Side-chain variants of a nanobody against a WYL domain-containing protein

The starting design is a nanobody that sits with its CDR2 and CDR3 against a patch of strands and loops on a WYL domain-containing protein from Pseudomonadota. Nothing here rests on measurement: every structure and every effect on binding is computed.

The target sequence, which may be one domain of the protein: MPSALIDRAIRETRPLRFVYHGSLRVVEPQCHGRGHRGTELLRGRQVNGGEPSERLFDVGQMSDLALLDGRFEGPGRNYRRNDSAMAEVFCQL

The starting nanobody: EVQLVESGGGLVQPGGSLRLSCAASGFTVSSYVMGWFRQAPGQEREFVALIFKRSTYTDYSDSAKGRFTISRDNAKNTVYLQMNSLKPEDTGVYFCAATSFNKFSLDPKYADYWGQGTQVTVSS

Folding the sequences together gives this model.
Amino acid sequence: MPSALIDRAIRETRPLRFVYHGSLRVVEPQCHGRGHRGTELLRGRQVNGGEPSERLFDVGQMSDLALLDGRFEGPGRNYRRNDSAMAEVFCQL
Amino acid sequence: EVQLVESGGGLVQPGGSLRLSCAASGFTVSSYVMGWFRQAPGQEREFVALIFKRSTYTDYSDSAKGRFTISRDNAKNTVYLQMNSLKPEDTGVYFCAATSFNKFSLDPKYADYWGQGTQVTVSS
């Protein structure tokens, strides 16, 4: 079952924070789903590492996942629904 | 040189409120993750609240959620902690901290800079 916290963050347009590959990430989530290889994935905009950038995260490699206070304005201009990385979309903007 | 100077601590009765200030110099508060930690006698410093760089996103410890609010005034280069509904277990020295955020930010060992601390005492 996909993480309900990620889906809540998407529905509420709230950022997530988590540790990923040894670094703390603050991410504005866009699309949560299962990838074509069966991996649970999150597409989101990372905002705490210099210039904001869209990234694809393996949810299984996250730790210390938490929902932050604050809201983002919605997806950037490059966002596309039904992310091609996903075989199944659980929740999206 | 970097300085963080806390103020606003004091003695307050249970249920009361205090507003802590952390004035920074030597860097811009919006360019760092800013946070508050506290330390009771005989205890380790513990996370209270963070405000993330270049945003209004905030995070709180379980004990602070719903009672405390961290905020930032970029024009004054100052971070605040509004503390409401204070309890005796909130007693301690409150420290302002700044961190690069390349490691676990909730662990005090990852803070790059600390203030001197301000005492908060909640007692009848």

Numbering runs sequentially along each chain and follows no antibody scheme. In CDR2, Phe52 lies on the target's Val26 and Leu68, and Tyr57 hydrogen-bonds to its Glu28. Thr58 pairs backbone to backbone with target Asp69, and Asp59 forms a salt bridge with target Arg17. From CDR3, Phe104 and Leu106 rest on the target's Val19 and Arg17, respectively. Each variant is made from, and compared with, the best design so far, which I call the working design.

S105P replaces a CDR3 serine that only grazes Leu24, on a target strand. This variant's predicted binding is stronger than that of the start, and it becomes the working design. Pro105 sits properly against Leu24, so the gain probably comes from a nonpolar ring covering the leucine, perhaps helped by a stiffer loop.

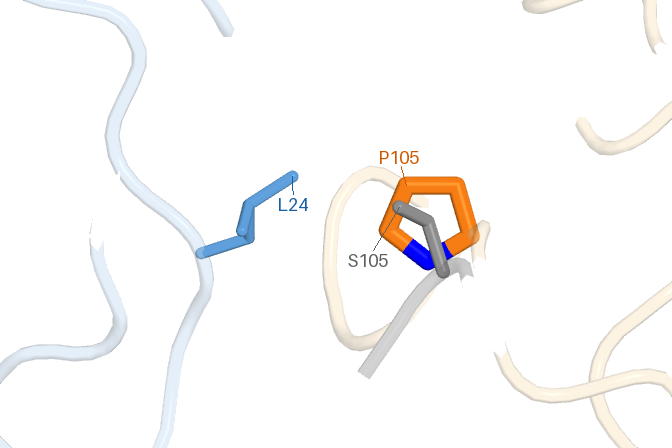
S105P beside target Leu24, with the old side chain in gray, the new one in orange and the target's residues in blue. The close-ups each come from a single predicted structure, whose polar contacts are dashed; a bond that most other predictions lack is treated as absent in the text.

Y57W and T58V come together in CDR2, where Tyr57 touches the target's Pro15, Val26, Glu28, Val47 and Gly70, and Thr58 bonds to the backbone of its Asp69. Swap in both and the nanobody is predicted to be a much weaker binder. No reliable pose emerges, and the two effects cannot be separated.

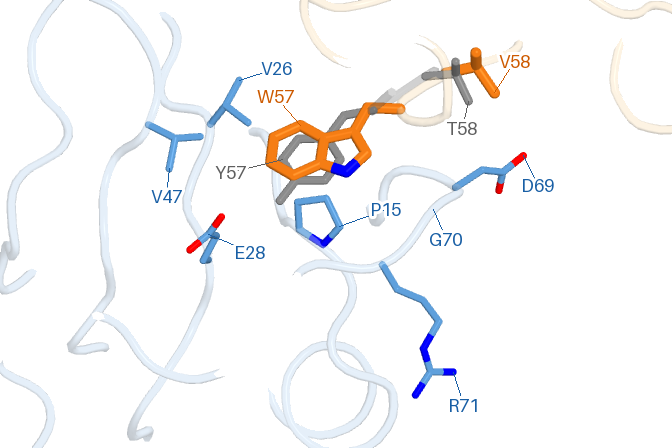
Y57W and T58V with target Pro15, Glu28, Asp69 and Gly70.

F52Y adds a hydroxyl to the CDR2 ring lying across the target's Leu24, Val26 and Leu68. It is expected to improve binding, and is carried forward. Tyr52 keeps the same partners, while in CDR3 Lys103 gains a backbone hydrogen bond with target Leu24 and Phe104 reaches target Gly22. Tyr57 comes off target Val26. The hydroxyl has no evident bonding partner on the target, so it may act indirectly, by helping CDR3 settle.

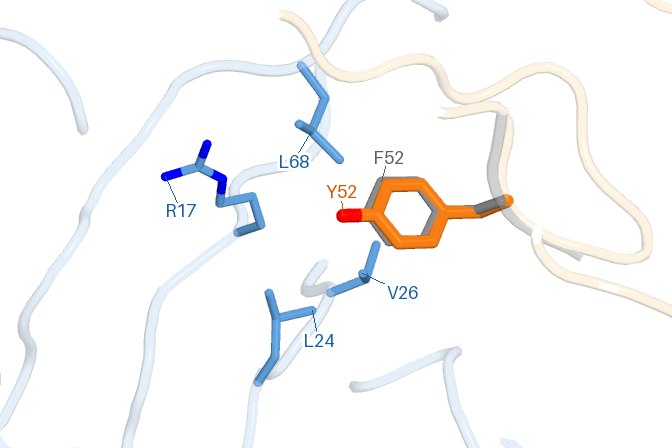
F52Y with target Leu24, Val26 and Leu68.

L106R changes a CDR3 leucine that now just brushes the target's Arg17 and Leu24. Introducing it sharply lowers the predicted affinity, so the leucine stays. The nanobody cannot be placed with confidence, though repulsion between the new arginine and target Arg17 is a plausible cause.

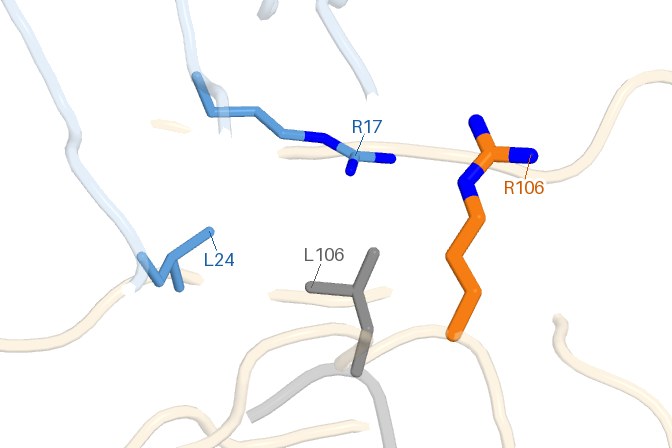
L106R with target Arg17 and Leu24.

Y57F removes the hydroxyl from a tyrosine that hydrogen-bonds to target Glu28 and leans on target Pro15 and Gly70. Computed binding for this variant is far weaker than for the working design, and it is set aside. Phe57 keeps Pro15 and Gly70 and adds the target's Val47 and Phe72, but leaves Glu28, while CDR3 loses its packing against target Gly22 and Ser23. In this background, the cost may lie in the looser CDR3 as much as in the missing hydrogen bond.

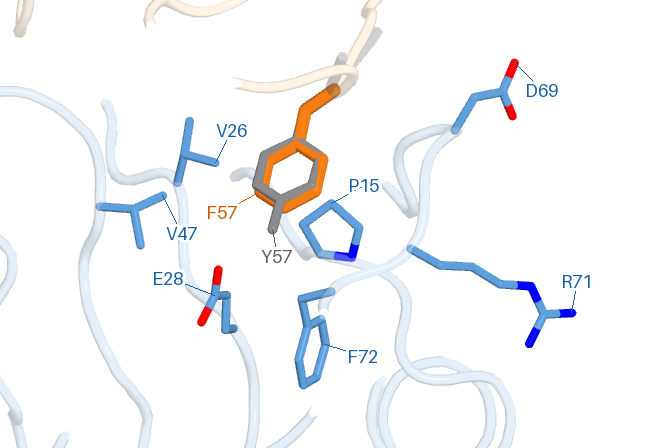
Y57F with target Pro15, Glu28, Val47 and Phe72.

Y52W enlarges the ring that covers the target's Leu24, Val26 and Leu68. With tryptophan swapped in, the nanobody ends up a much weaker binder in the prediction, so Tyr52 stays. Trp52 touches the same residues, and only the contact of Phe104 with target Gly22 goes. That hardly explains so large a drop, although the indole may simply fit less comfortably.

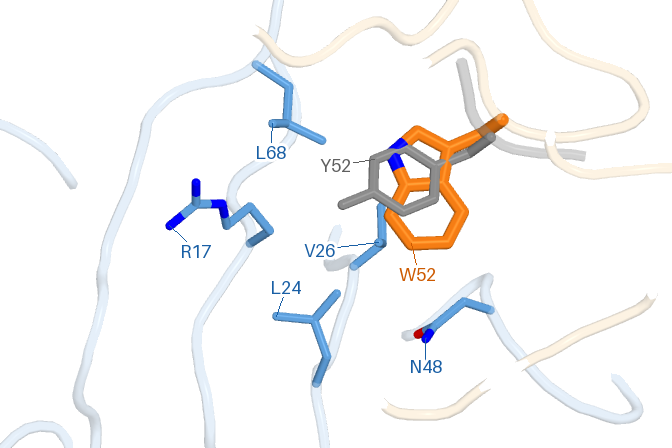
Y52W with target Leu24, Val26, Asn48 and Leu68.

F104Y and L106R alter CDR3 together, where Phe104 lies against target Gly22 and Ser23, and Leu106 skims target Arg17 and Leu24. The pair is expected to weaken binding greatly and is not kept. The nanobody shifts, putting Tyr104 on target Val19 and Arg106 at the edge of target Ala66. Its Arg54 finds the backbone of target Gly49 and Gly50, but the Asp59 salt bridge and the Lys103 backbone bond both break. L106R was already costly alone, so it could account for this without F104Y.

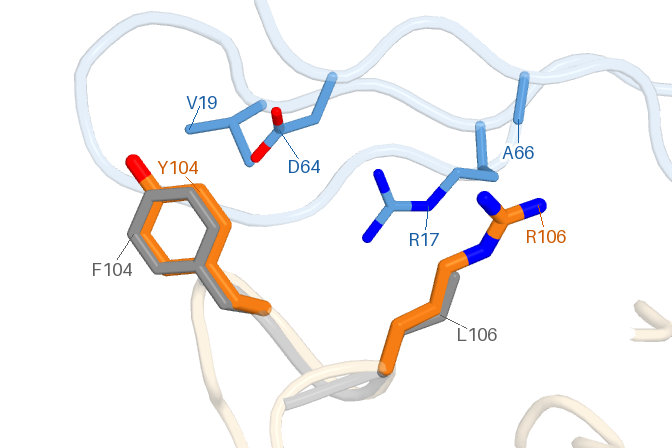
F104Y and L106R with target Arg17, Val19, Asp64 and Ala66, the old binder laid onto the new pose.

Y52M puts a flexible chain in place of the ring on the target's Leu24, Val26 and Leu68. Introducing methionine lowers the computed affinity steeply, and the working design is unchanged. There is no dependable pose to inspect, but I suspect that a flat ring spans this patch in a way that hydrophobicity alone cannot match.

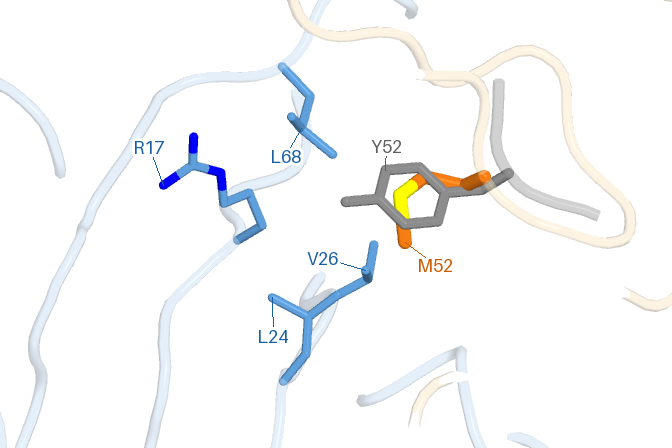
Y52M with target Leu24, Val26 and Leu68.

D59S shortens and neutralizes the CDR2 aspartate that pairs with target Arg17 and touches target Leu68. The variant's modelled binding is far weaker than the working design's, so Asp59 stays. Its placement is uncertain, but serine cannot form a salt bridge, and losing that charge pair is the likely reason.

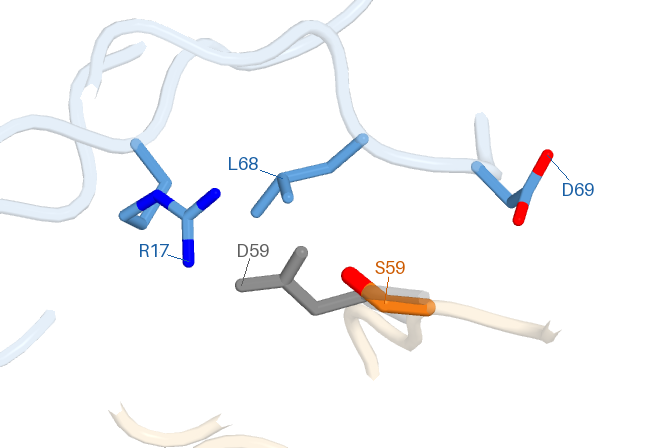
D59S with target Arg17, Leu68 and Asp69.

K103N changes the CDR3 lysine that rests on target Ser23 and bonds, backbone to backbone, with target Leu24. Put asparagine there and the nanobody is predicted to be a weaker binder, so the lysine is retained. Asn103 keeps both interactions, and its neighbor Asn102 even gains target Asn48. The contacts do not explain the loss; lysine's length or charge may contribute.

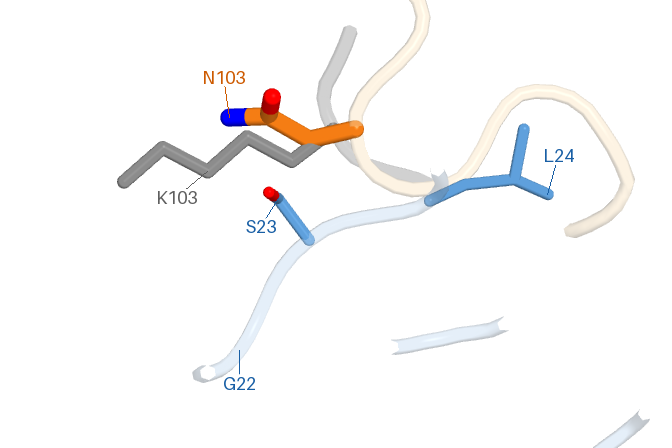
K103N with target Gly22, Ser23 and Leu24.

Y57P replaces the tyrosine lying against the target's Pro15, Glu28 and Gly70. It is expected to weaken binding severely and is dropped. No convincing complex results. Proline lacks the ring's reach, and it may also distort the backbone just where Thr58 pairs with target Asp69.

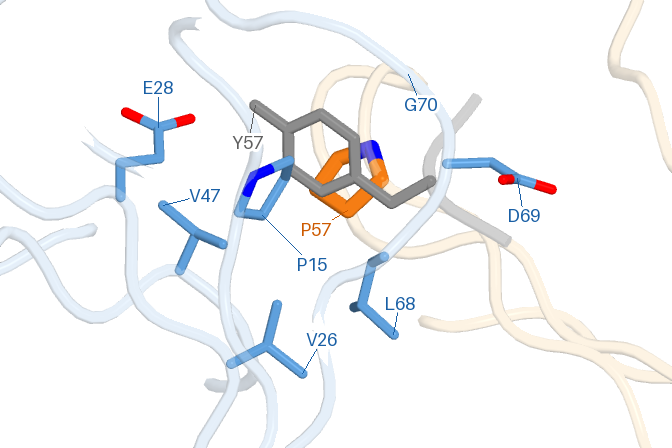
Y57P with target Pro15, Glu28, Asp69 and Gly70.

Y57W, now on its own, sets an indole where the tyrosine meets target Pro15, Glu28 and Gly70. Introducing it greatly lowers the predicted affinity, and Tyr57 stays. Trp57 actually touches more of the target, adding Val26, Val47 and Phe72, and hydrogen-bonds to the backbone of Arg71 instead of to Glu28. The binder's Phe101 and Phe104 gain contacts too, but Lys103 loses its hold on target Ser23 and Leu24. The bigger ring seems to be accommodated at the expense of CDR3's backbone pairing.

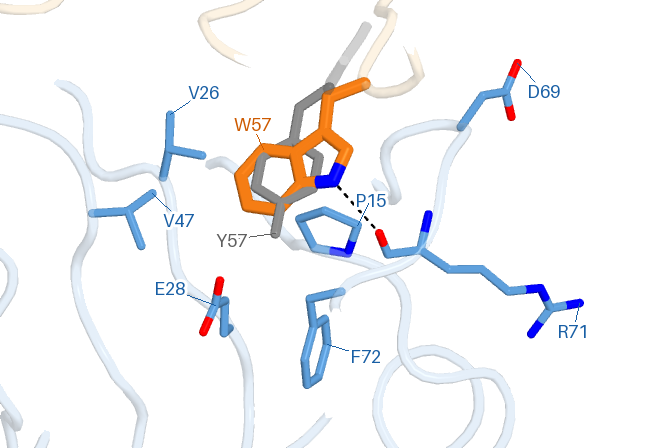
Y57W with target Pro15, Glu28, Val47, Arg71 and Phe72.

K103P puts proline at the position that contacts target Ser23 and pairs with the backbone of target Leu24. Binding for this variant is computed to be much weaker than for the working design, which stands. The pose is unresolved. Proline has no amide hydrogen and restricts the main chain, and either feature could spoil the pairing that asparagine, with its milder loss, preserves.

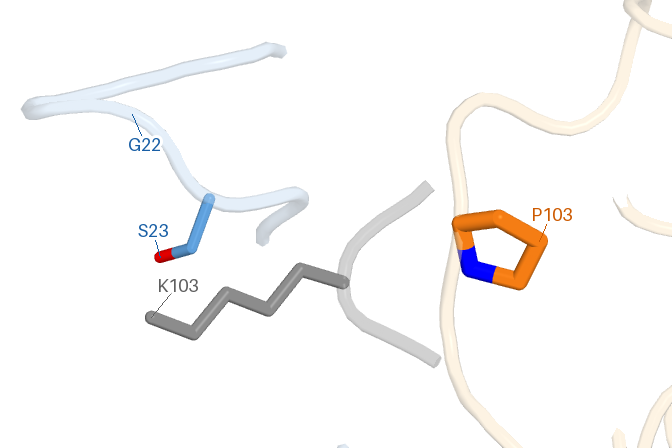
K103P with target Gly22 and Ser23.

V33D in CDR1 and F101N in CDR3 make polar residues of two hydrophobic ones, neither in steady contact with the target. Swap in the pair and the nanobody ends up a stronger binder by prediction, so both join the working design. Asp33 only grazes target Leu24, Asn101 still has no stable partner there, and Phe104 leaves target Gly22. These contacts do not account for the gain. An effect on loop shape is possible, but neither mutation can be credited alone.

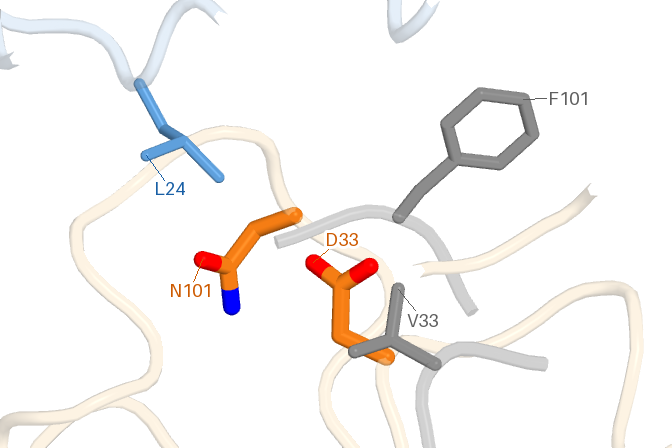
V33D and F101N with target Leu24.

Y57H and F104E change both contact loops. In the current working design, Tyr57 touches the target's Pro15, Val26, Glu28 and Gly70, and Phe104 its Arg17, Val19 and Asp64. Together the mutations are expected to weaken binding a great deal, and neither is kept. Without a trustworthy pose I can only suggest that histidine covers too little surface, or that glutamate sits poorly by Val19 and Asp64.

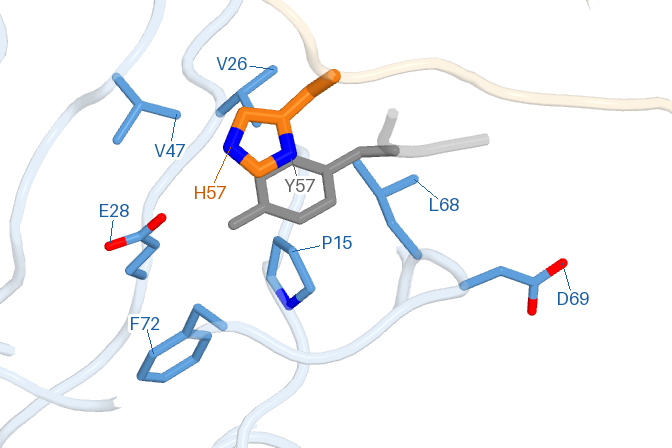
Y57H with target Pro15, Val26 and Glu28.

Y57N trades the ring on target Pro15, Val26, Glu28 and Gly70 for a small amide. Introducing it cuts the modelled affinity heavily, so the tyrosine remains. The complex has no well-defined arrangement. Asparagine can hydrogen-bond, but it is probably too short and polar to replace the ring's packing.

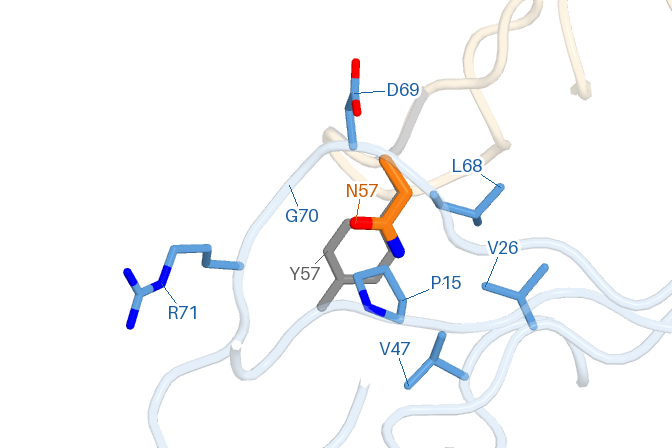
Y57N with target Pro15, Val26, Val47 and Gly70, the variant laid onto the earlier design's pose.

S55T adds a methyl group to a CDR2 serine that makes no lasting contact with the target. This variant's predicted binding is stronger than the working design's, and the mutation is carried forward. Thr55 makes no lasting contact either, so the interface offers no explanation. A beta-branched residue might steady the turn between Tyr52 and Tyr57.

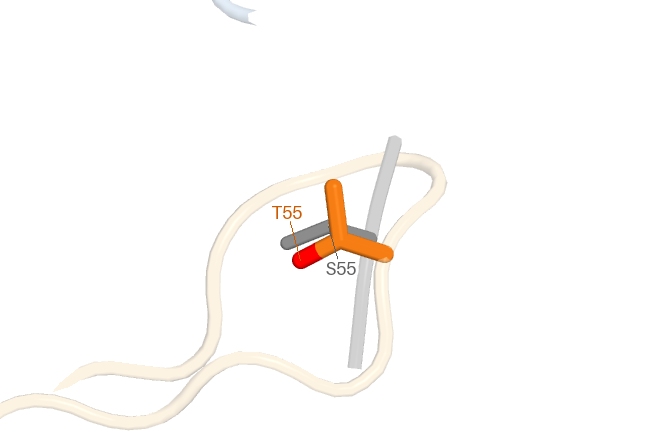
S55T, with no target residue close enough to be drawn.

Y57F returns in a background that now includes Asp33, Thr55 and Asn101, where Tyr57 touches target Pro15, Val47 and Gly70 and hydrogen-bonds to target Glu28. Swap in phenylalanine here and the nanobody is predicted to bind about as well as the working design, which keeps its tyrosine. Phe57 loses the hydrogen bond but stays against Glu28 and adds target Phe72, and this time CDR3 gives up nothing. The hydroxyl therefore looks dispensable when the surrounding packing holds.

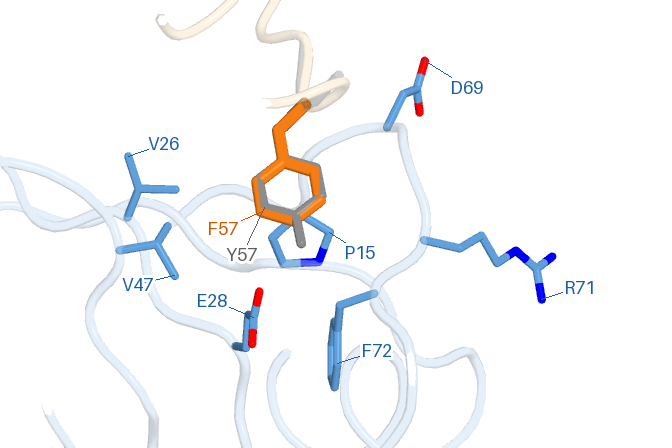
Y57F with target Pro15, Glu28, Val47 and Phe72.

Y52V puts a short, branched side chain where tyrosine spans the target's Leu24, Val26 and Leu68. It is expected to weaken binding by a wide margin and is not adopted. Val52 reaches only Val26. Tyr60 picks up target Asp69, but CDR3 slips, with Asn102 leaving target Gly49 and taking over from Lys103 the backbone bond to target Leu24. The ring at 52 thus appears both to cover the patch and to keep CDR3 in register.

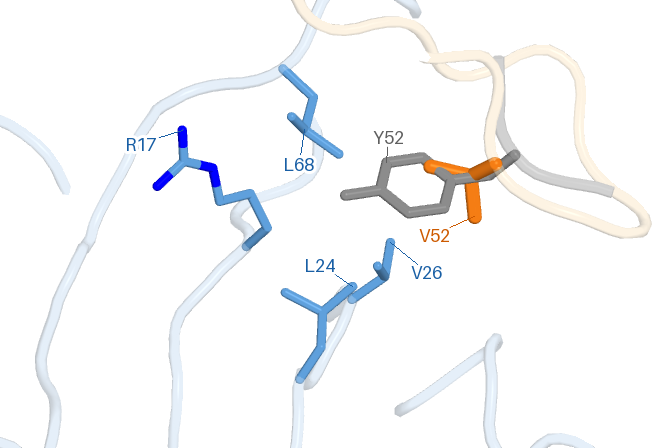
Y52V with target Leu24, Val26 and Leu68.

The best design of the series carries V33D, F52Y, S55T, F101N and S105P. It is predicted to bind far better than the start, and its interface is modelled with confidence.

Its sequence: EVQLVESGGGLVQPGGSLRLSCAASGFTVSSYDMGWFRQAPGQEREFVALIYKRTTYTDYSDSAKGRFTISRDNAKNTVYLQMNSLKPEDTGVYFCAATSNNKFPLDPKYADYWGQGTQVTVSS

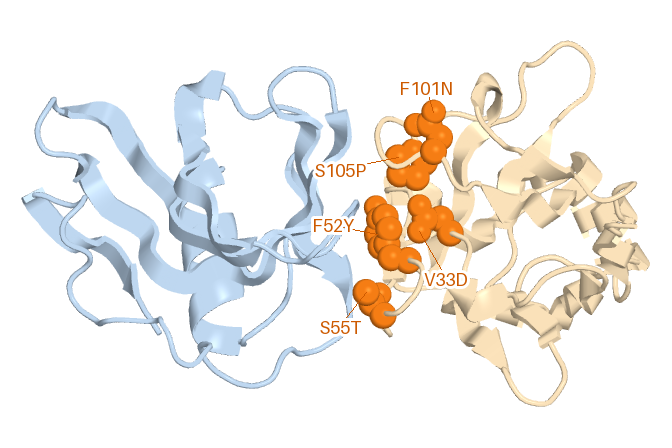
The whole final complex, with the target in pale blue, the binder in pale orange and the side chains that differ from the start as orange spheres.

Against this target, the predictions favor a binder anchored by two aromatic rings and an acid in CDR2. Position 52 wants a single ring over the target's Leu24, Val26 and Leu68, with tyrosine ahead of phenylalanine. Position 57 wants a six-membered ring by the target's Pro15, Glu28 and Gly70; tyrosine is the dependable choice, since phenylalanine matches it in one background and falls far short in another. Beside it, the Thr58 backbone pairs with target Asp69, and Asp59 supplies the counter-charge to target Arg17.

In CDR3, the favored arrangement gathers around target Leu24, with the Lys103 backbone bonded to it and the nonpolar Pro105 and Leu106 against it, while Asn102 holds the target's loop at Asn48 and Gly49. Thr55 and the combination of Asp33 with Asn101 are also preferred, despite little or no direct contact.

The predictions argue against tryptophan or nonaromatic residues at 52 and 57, loss of the acid at 59, proline at 103 and arginine at 106. Extra contacts are no guarantee of stronger predicted binding, particularly when they come at the cost of the salt bridge or the backbone pairing with target Leu24.